Q: A histidine on a loop of the target, a BolA family transcriptional regulator from Pseudomonadota, meets both chains of this antibody Fv. How is the interface arranged around it?

The target sequence: MMEPDAIRALLQTGLNEADVEVVGDGRHFQARIVTPDFEGIPLLRRHRMVYDLLQTHIDGDVLHAISMRTLTPAQAAAEQD

The starting Fv: VH: QVQLVQSGAEVKKPGSSVKVSCKASGGLLAIYTISWVRQAPGQGLEWMGWILSLFDVPNYAQKFQGRVIITADESSNTAYMELNSLKSEDTAVYYCAKTMQPDGDEIVYDFDGPLDIWGQGTMVTVSS VL: DIVLTQTPLSLPVSLGDQASISCRSSQSVLEYKGNSYLHWYLQKPGQSPKLLIYKASKRFSGVPDRFSGSGSGTDFTLKISRVEAEDLGVYFCSQVSESLRITFGAGTKLELK

The predicted pose of the binder on its target:
């Protein structure tokens, strides 16, 4: 089973200057990821980038569901308003 | 509203292959998990496998491993199921169906949900 | 593989009758946050299957409230309080396993006496 903290660490290591929050229960996860690496990147390509980082470490486990909020720092700042 | 439209009926000889298409309209195939399910005449439903096209990772039922290839093409918004080495027992209606997504604004990649939208089915007949 | 056994295989009714269809699983059906991953589909003659009930008891959008589902573990039931002509067809139960593999019951044909 993947733990939320393990997912968070993978994403923080794989993305530059990332602010990552993950909640979940080993099968169903919600992630919020803020990184400048998403600048100029369309939404579904951001999701593919995230999944690719997770794919290398989910061998032997089965992911049942994931949702992702993938934001640039500017987008994250705009949400605070 | 999302619809899945499948390619037309096919008649095949034993030993050949068939490739059935499943085109999504009213939605973006890339975010769907698409299953393939078949039904032989007068029989029940048999799951063959699924794919999530964005991640290009299929999962196959053990019975079909090695004979079935499930793919997706984001540019045409279409999923495909290819079944090789056809036998008369493969005569069936082949359905594509998508996994239901939860309500809400966020995209949820859900692999364990029910099948909420089904294509119209494609009859494949395998005869000598 | 998880085997789903439906009873009865054929259920003759008169319109207005109550109907009850059983689905028994060879192993406990996957449960997550109190929801059993056991679903019901209706296939009317000449049509594709349609989702009716999901996660044992939740009605899909547009499904009338005369349909209800219940059960947990290995035993599940679909009930129709007053059968209408549009309800005739074959009912399938289905489960999604821990490994995301899908199986179906053999079906229950709801038909007029």
């Amino acid at each position: 089973m993947m733990e939320p903290d393990a997912i968070r660490a993978l994403l923080q290591t794989g993305l530059n200057e990332a602010d990552v929050e993950v909640v979940g229960d080993g099968r169903h996860f919600q992630a919020r990821i803020v990184t400048p690496d998403f600048e100029g990147i369309p939404l579904l390509r951001r999701h593919r980038m995230v999944y690719d980082l997770l794919q290398t470490h989910i061998d032997g486990d089965v992911l049942h569901a994931i949702s992702m909020r993938t934001l640039t720092p500017a987008q994250a700042a705009a949400e605070q308003d | 509203q999302v619809q899945l439209v499948q390619s037309g009926a096919e008649v095949k000889k034993p030993g050949s292959s068939v490739k059935v298409s499943c085109k999504a309209s009213g939605g973006l195939l890339a975010i769907y998990t698409i299953s393939w399910v078949r039904q032989a005449p007068g029989q029940g439903l048999e799951w063959m496998g699924w794919i999530l096209s964005l991640f290009d990772v299929p999962n196959y039922a053990q019975k079909f491993q090695g004979r079935v290839i499930i793919t997706a093409d984001e540019s045409s918004n279409t999923a495909y199921m290819e079944l090789n080495s056809l036998k008369s027992e493969d005569t069936a209606v082949y359905y594509c169906a998508k996994t239901m997504q939860p309500d809400g604004d966020e995209i949820v990649y859900d692999f364990d949900g029910p099948l909420d939208i089904w294509g119209q089915g494609t009859m494949v007949t395998v005869s000598s | 593989d998880i085997v789903l056994t439906q009873t009865p295989l054929s259920l003759p009714v008169s319109l207005g009758d109550q109907a009850s269809i059983s689905c028994r699983s060879s192993q406990s059906v996957l449960e997550y946050k109190g929801n059993s991953y056991l679903h019901w589909y209706l296939q009317k003659p000449g049509q594709s299957p349609k989702l009716l009930i999901y996660k044992a008891s939740k009605r899909f959008s547009g499904v009338p409230d005369r349909f209800s589902g219940s059960g947990s573990g290995t035993d599940f039931t679909l009930k129709i309080s007053r059968v209408e002509a549009e309800d005739l067809g074959v009912y399938f139960c289905s489960q999604v396993s821990e490994s995301l593999r899908i199986t179906f019951g053999a079906g229950t044909k709801l038909e007029l006496k």

A: That histidine is H64, and VH CDR-H3 and VL CDR-L3 converge on it. CDR-H3 also runs along the adjoining target strand, while CDR-H1 and CDR-H2 face a helix carrying L44, H47, R48 and Y51. Every structure here is modelled, and every effect on binding is computed from those models rather than measured.

Numbering is sequential along each chain. Binder residues carry VH or VL, and unprefixed residues are the target's. Each step changes the template, the best design so far.

Q: How would VL S97D change the binder's engagement with the target?

A: Predicted engagement is about the same, so the template stays. This CDR-L3 serine only grazes target H64, as does aspartate. The added charge finds no partner.

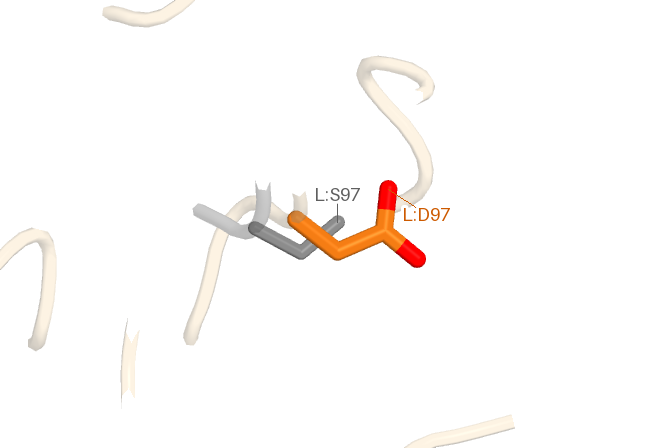
VL S97D, with the old side chain gray and the new one orange; target residues, blue in the close-ups, are too distant to appear here. Dashes in these pictures mark polar contacts in a single prediction; only those that persist from model to model count as bonds in the text.

Q: Weaker or stronger: the binder with VH Y109F?

A: Much weaker in the prediction, and the change is dropped. This CDR-H3 tyrosine hydrogen-bonds to target H47, rests against H47, I66 and M68, and pairs its backbone with that of I66. Phenylalanine lacks only the hydroxyl, yet the variant has no reliable bound arrangement. That suggests the bond to H47 helps anchor the loop.

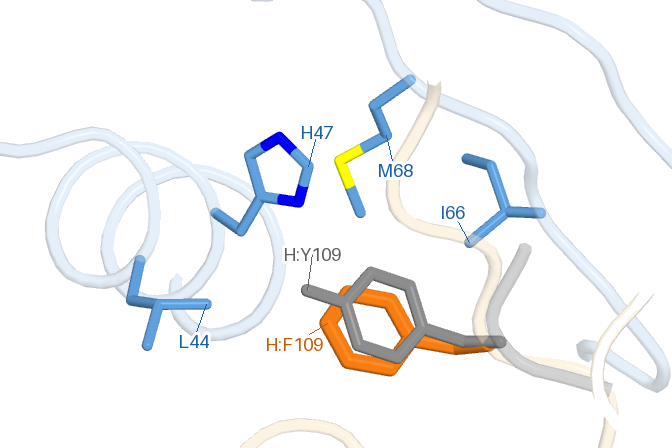
VH Y109F with target L44, H47, I66 and M68.

Q: Is the VL S97N variant an improvement over the template?

A: No, it is predicted to be on par and is not kept. Asparagine, like serine, hardly reaches target H64. A neutral amide seems to offer no more here than an acid does.

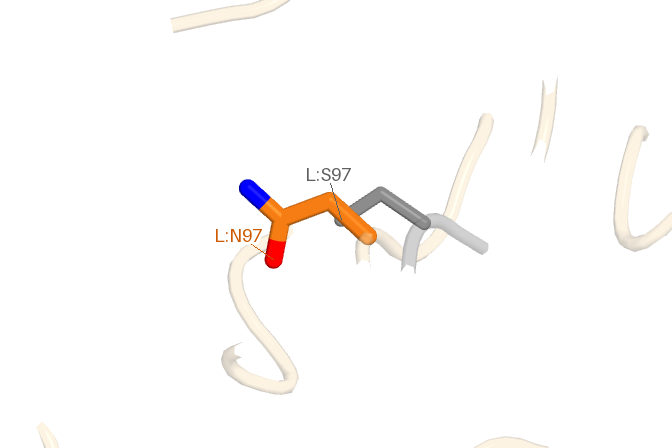
VL S97N, with no target residue near enough to draw.

Q: Is VH F55I expected to increase affinity for the target?

A: No, little change is expected, and phenylalanine stays. Either side chain at this CDR-H2 position lies against target Y51. Elsewhere, VH L54 picks up H47, and VH F111 trades L63 for Y51. In this template, a smaller hydrophobic group appears sufficient.

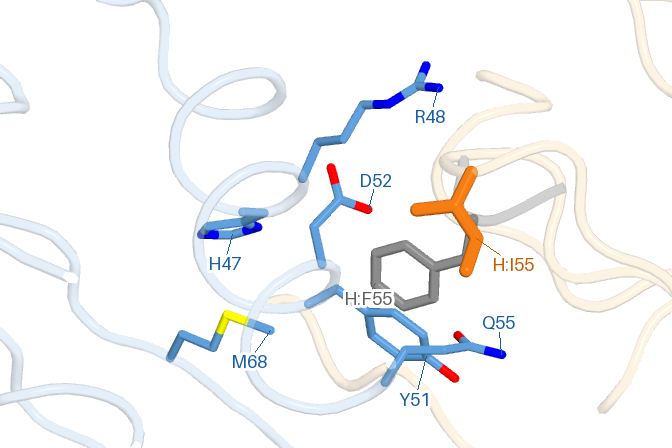
VH F55I with target residues including H47, R48 and Y51.

Q: What would VH Y109L do to engagement?

A: It sharply weakens predicted engagement, so tyrosine remains. The variant cannot be placed on the target with confidence. Leucine is hydrophobic, but it has neither a hydroxyl for target H47 nor a flat ring to lay against H47, I66 and M68. Hydrophobicity alone is apparently not enough.

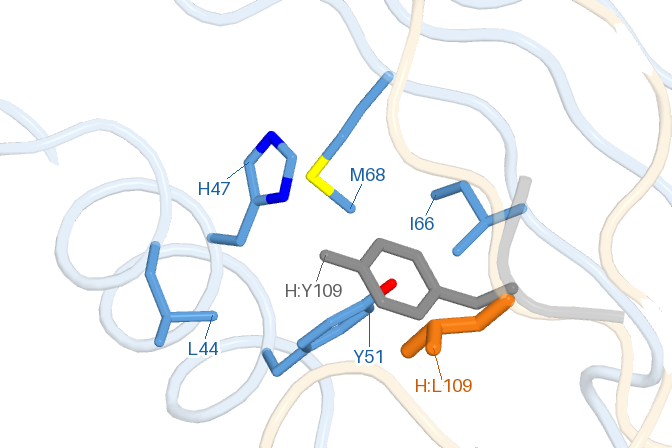
VH Y109L with target L44, H47, Y51, I66 and M68.

Q: Is the binder weaker or stronger with VH Y109E?

A: Far weaker, as modelled, and the template stands. No dependable pose emerges. Glutamate can accept hydrogen bonds, but it is probably a poor substitute for the ring that carries tyrosine's hydroxyl to target H47, and it would bring a charge beside nonpolar I66 and M68.

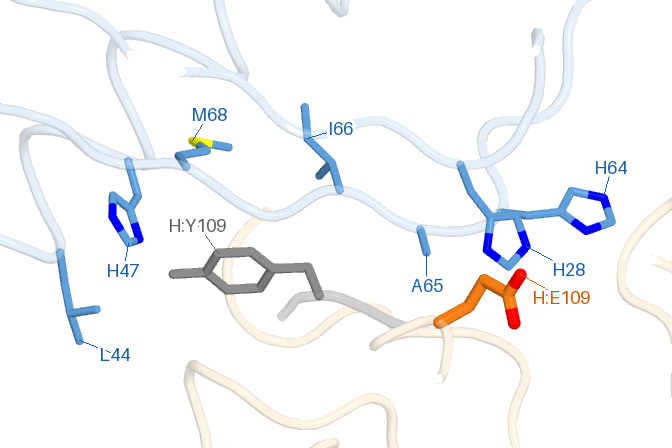
VH Y109E laid onto the earlier design's pose, with target residues including H47, I66 and M68.

Q: Does VH F111W improve on the template?

A: No, predicted binding is comparable, and the change is set aside. This CDR-H3 phenylalanine sits against target L63 and H64, with a backbone-to-backbone hydrogen bond to H64. Tryptophan preserves all that and reaches Y51, A65 and I66, while VH D110 meets A65. There is room for a larger ring, but the wider contact brings no clear benefit.

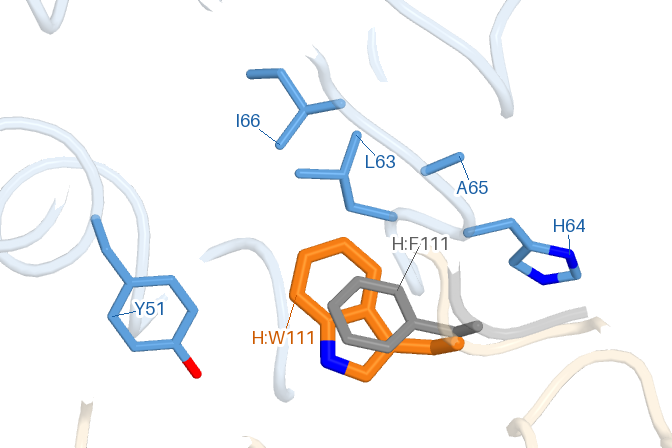
VH F111W with target Y51, L63, H64, A65 and I66.

Q: Should VH T99I raise affinity?

A: Yes, an increase is expected, and this variant becomes the template. Neither threonine nor isoleucine at this position, at the base of CDR-H3, makes lasting contact with the target, so contacts do not explain the gain. A nonpolar branched side chain might support the loop better, but that is conjecture.

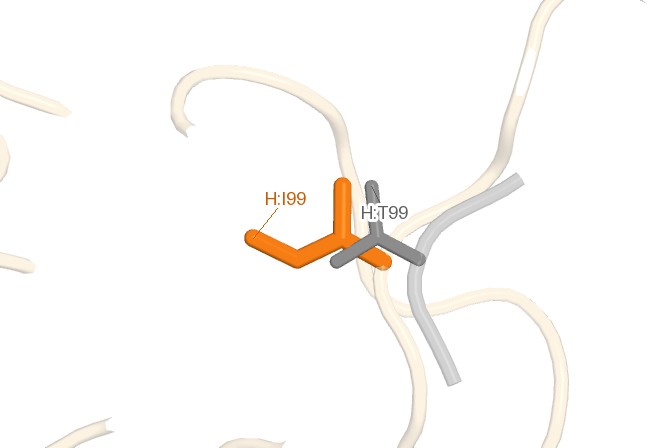
VH T99I, with no target residue within drawing range.

Q: How would VH F111D affect engagement?

A: Modelled engagement falls steeply, and phenylalanine is retained. The ring covers target L63 and H64, whereas the aspartate variant finds no convincing pose. Since tryptophan is tolerated, the position seems to need a large nonpolar or aromatic surface, which a short acid cannot supply.

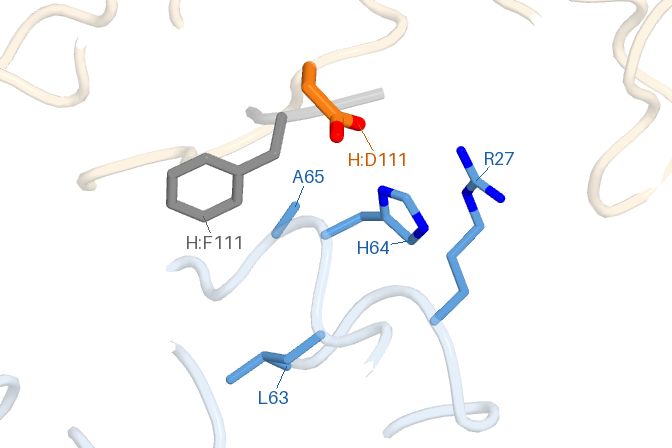
VH F111D with target R27, L63, H64 and A65.

Q: Weaker or stronger with VL L100S?

A: Weaker, by prediction, so leucine stays. This CDR-L3 leucine presses against target H64, which serine scarcely reaches. VH D112 also loses its hydrogen bond to H28. A new salt bridge from VL K33 to D25 apparently cannot make up for the looser fit around the histidines.

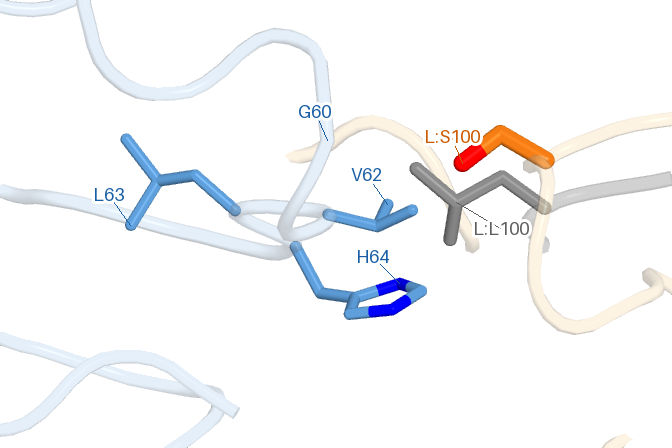
VL L100S with target G60, V62, L63 and H64.

Q: Is the VH E106I variant a better binder than the template?

A: No, it is computed to be level and is not adopted. In the current template, this CDR-H3 glutamate lies against S67 on the target strand and hydrogen-bonds to it. Isoleucine loses the bond and only brushes S67, while VH L54 gains contact with R48. Either the bond contributes little or the new packing offsets it.

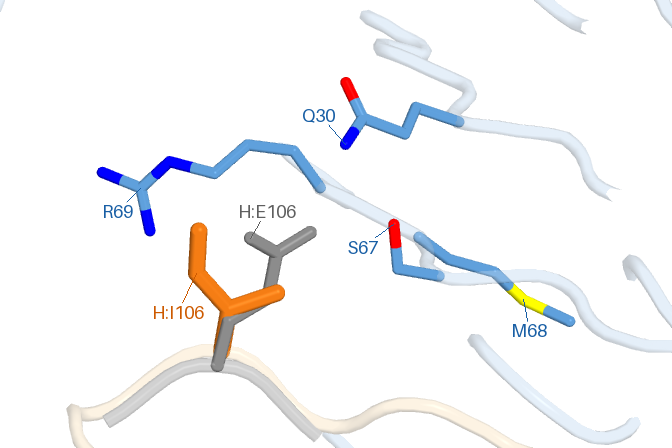
VH E106I with target Q30, S67, M68 and R69.

Q: Is higher affinity expected from VL Y32L?

A: No, about the same is expected, and tyrosine stays. This CDR-L1 residue hydrogen-bonds to target D25 and leans on D25 and H28, while leucine rests on R27 instead. VL K33 gains contact with D25 and VH D110 with A65, but VH I31 leaves L44 and VH I107 leaves H47. The exchanges seem to balance.

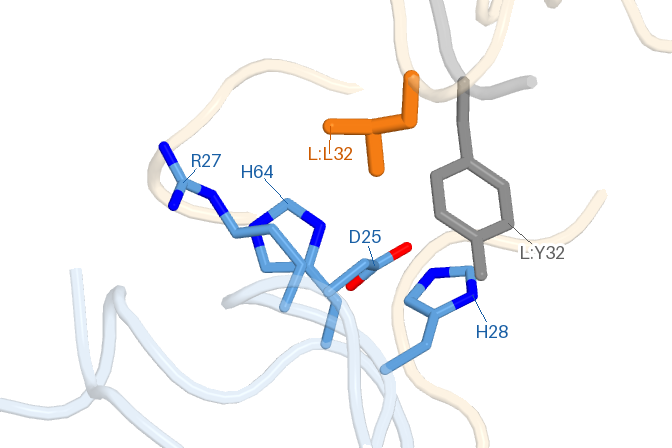
VL Y32L with target D25, R27, H28 and H64.

Q: How would VL K33N alter engagement?

A: It leaves predicted engagement essentially unchanged and is not carried forward. The CDR-L1 lysine only skims target D25, and asparagine has no persistent contact. VL L30 settles against H64 as VH I107 comes off H47. The positive charge appears to add little, despite the nearby acid.

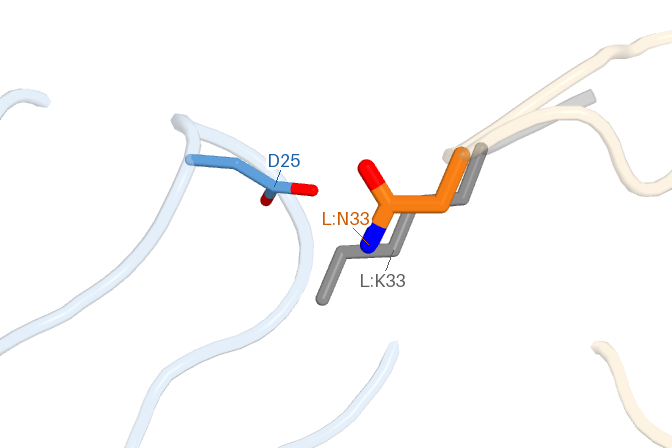
VL K33N with target D25.

Q: Does VH P58T make the binder weaker or stronger?

A: Stronger, in the prediction, so the template now carries VH T99I+P58T. This CDR-H2 position has no stable target contact before or after. Nearby VH F55, however, gains packing against target H47, while VH I107 loses it. Removing proline's backbone restraint may let CDR-H2 sit better on the helix.

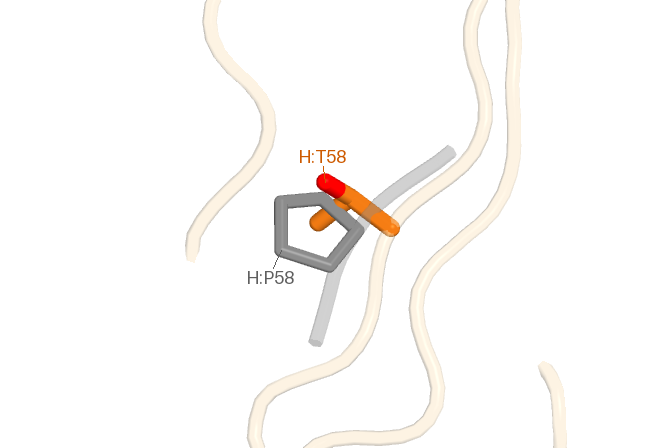
VH P58T, with no target residue close enough to show.

Q: Is VL L30I an improvement on that template?

A: No, the two are predicted to be on par, and leucine remains. Both isomers at this CDR-L1 position make only glancing contact with target H64. VH D112 adds packing against H28, without evident benefit.

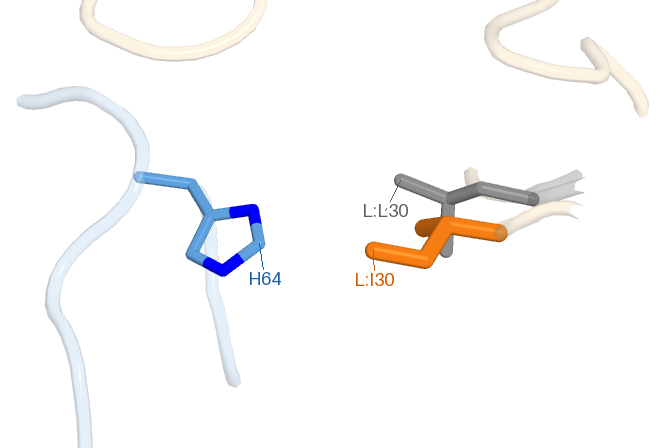
VL L30I with target H64.

Q: Is VH Y109V expected to increase affinity?

A: No, a large decrease is expected, and the template holds. Valine keeps the backbone hydrogen bond with target I66 but loses the bond to H47 and the packing against H47 and I66. VH F55 also leaves R48, which gains a salt bridge from VH E74, and VL Y32 shifts from R27 to D25. Backbone pairing seems insufficient without the tyrosine side chain.

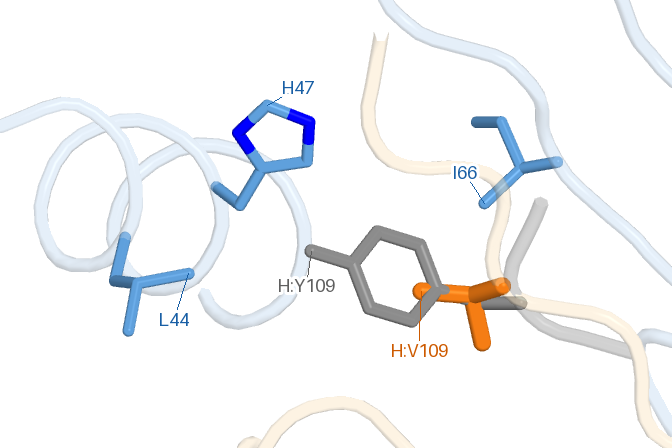
VH Y109V with target L44, H47 and I66.

Q: How would VH F55I change engagement in the present template?

A: It greatly weakens predicted engagement and is rejected. Phenylalanine now spans target H47, R48 and Y51, while isoleucine holds only Y51. VH Y109 gains contact with M68, which does not rescue it. The same change is neutral in the starting design, where the ring contacts just Y51, so it probably costs more here because the ring does more.

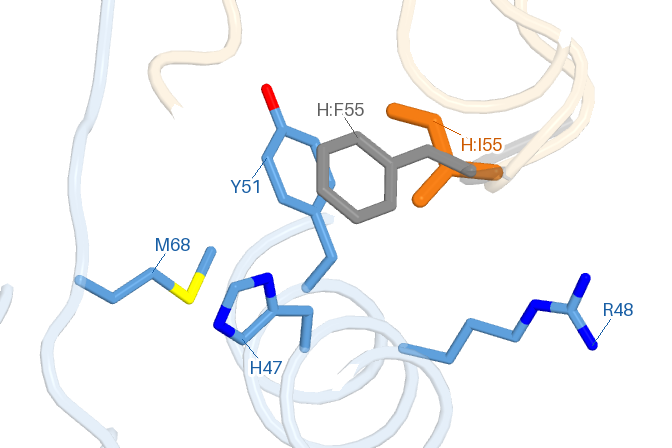
VH F55I with target H47, R48, Y51 and M68.

Q: Weaker or stronger: the binder with VH D110T?

A: Stronger, as computed, and the change joins the template. Both side chains at this CDR-H3 position only lightly touch target H64 and A65. VL Y32 moves its hydrogen bonding and packing from R27 to D25, and VH D112 loses a hydrogen bond to H64. Those shifts do not clearly explain the gain. Threonine favors an extended backbone, which might suit a residue whose neighbors both pair with the target's backbone.

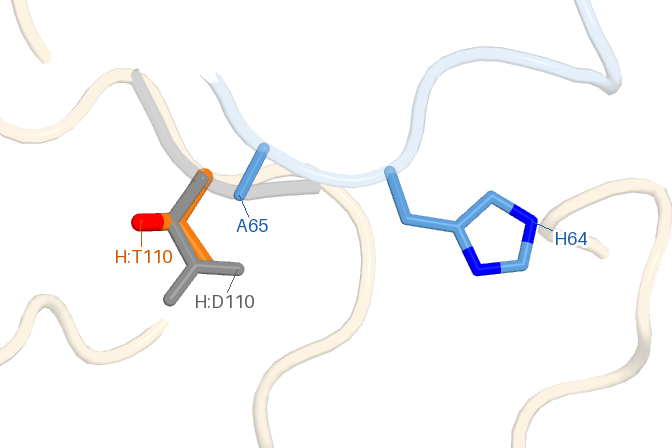
VH D110T with target H64 and A65.

Q: Which design comes out best overall?

A: The one carrying VH T99I+P58T+D110T, with VL unchanged. It is predicted to bind far better than the start, and its interface is modelled with confidence.

Its sequence: VH: QVQLVQSGAEVKKPGSSVKVSCKASGGLLAIYTISWVRQAPGQGLEWMGWILSLFDVTNYAQKFQGRVIITADESSNTAYMELNSLKSEDTAVYYCAKIMQPDGDEIVYTFDGPLDIWGQGTMVTVSS VL: DIVLTQTPLSLPVSLGDQASISCRSSQSVLEYKGNSYLHWYLQKPGQSPKLLIYKASKRFSGVPDRFSGSGSGTDFTLKISRVEAEDLGVYFCSQVSESLRITFGAGTKLELK

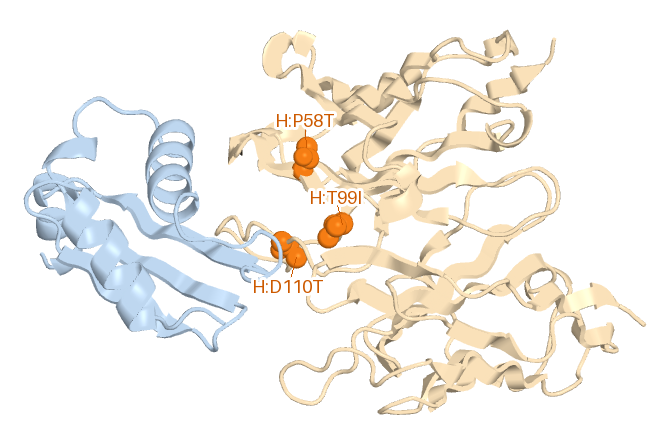
The whole final complex, with the target pale blue, the binder pale orange and the side chains of VH T99I+P58T+D110T as orange spheres.

Q: What does this target want from a binder?

A: The predictions favor a CDR-H3 that pairs its backbone with target H64 and I66 and presents aromatic side chains there. VH 109 calls for tyrosine, probably because it combines ring packing with a hydrogen bond to H47. VH 111 accepts phenylalanine or tryptophan. Leucine is preferred to serine at VL 100, against H64, and phenylalanine to isoleucine at VH 55 once the ring spans H47, R48 and Y51.

Polar contacts surround that core: VH D112 with H28, VH E106 with S67, VL E98 with R27, and VL Y32 with D25 and H28. Of these, VH 106 and VL 32 each tolerate a nonpolar replacement, and the others are untested.

The predicted gains come from positions with little or no target contact: isoleucine at VH 99 and threonine at VH 58 and VH 110, perhaps through loop shape. The predictions argue against replacing VH Y109, putting aspartate at VH 111, trimming VL L100 to serine, or assuming that a change tolerated in one template is harmless in the next.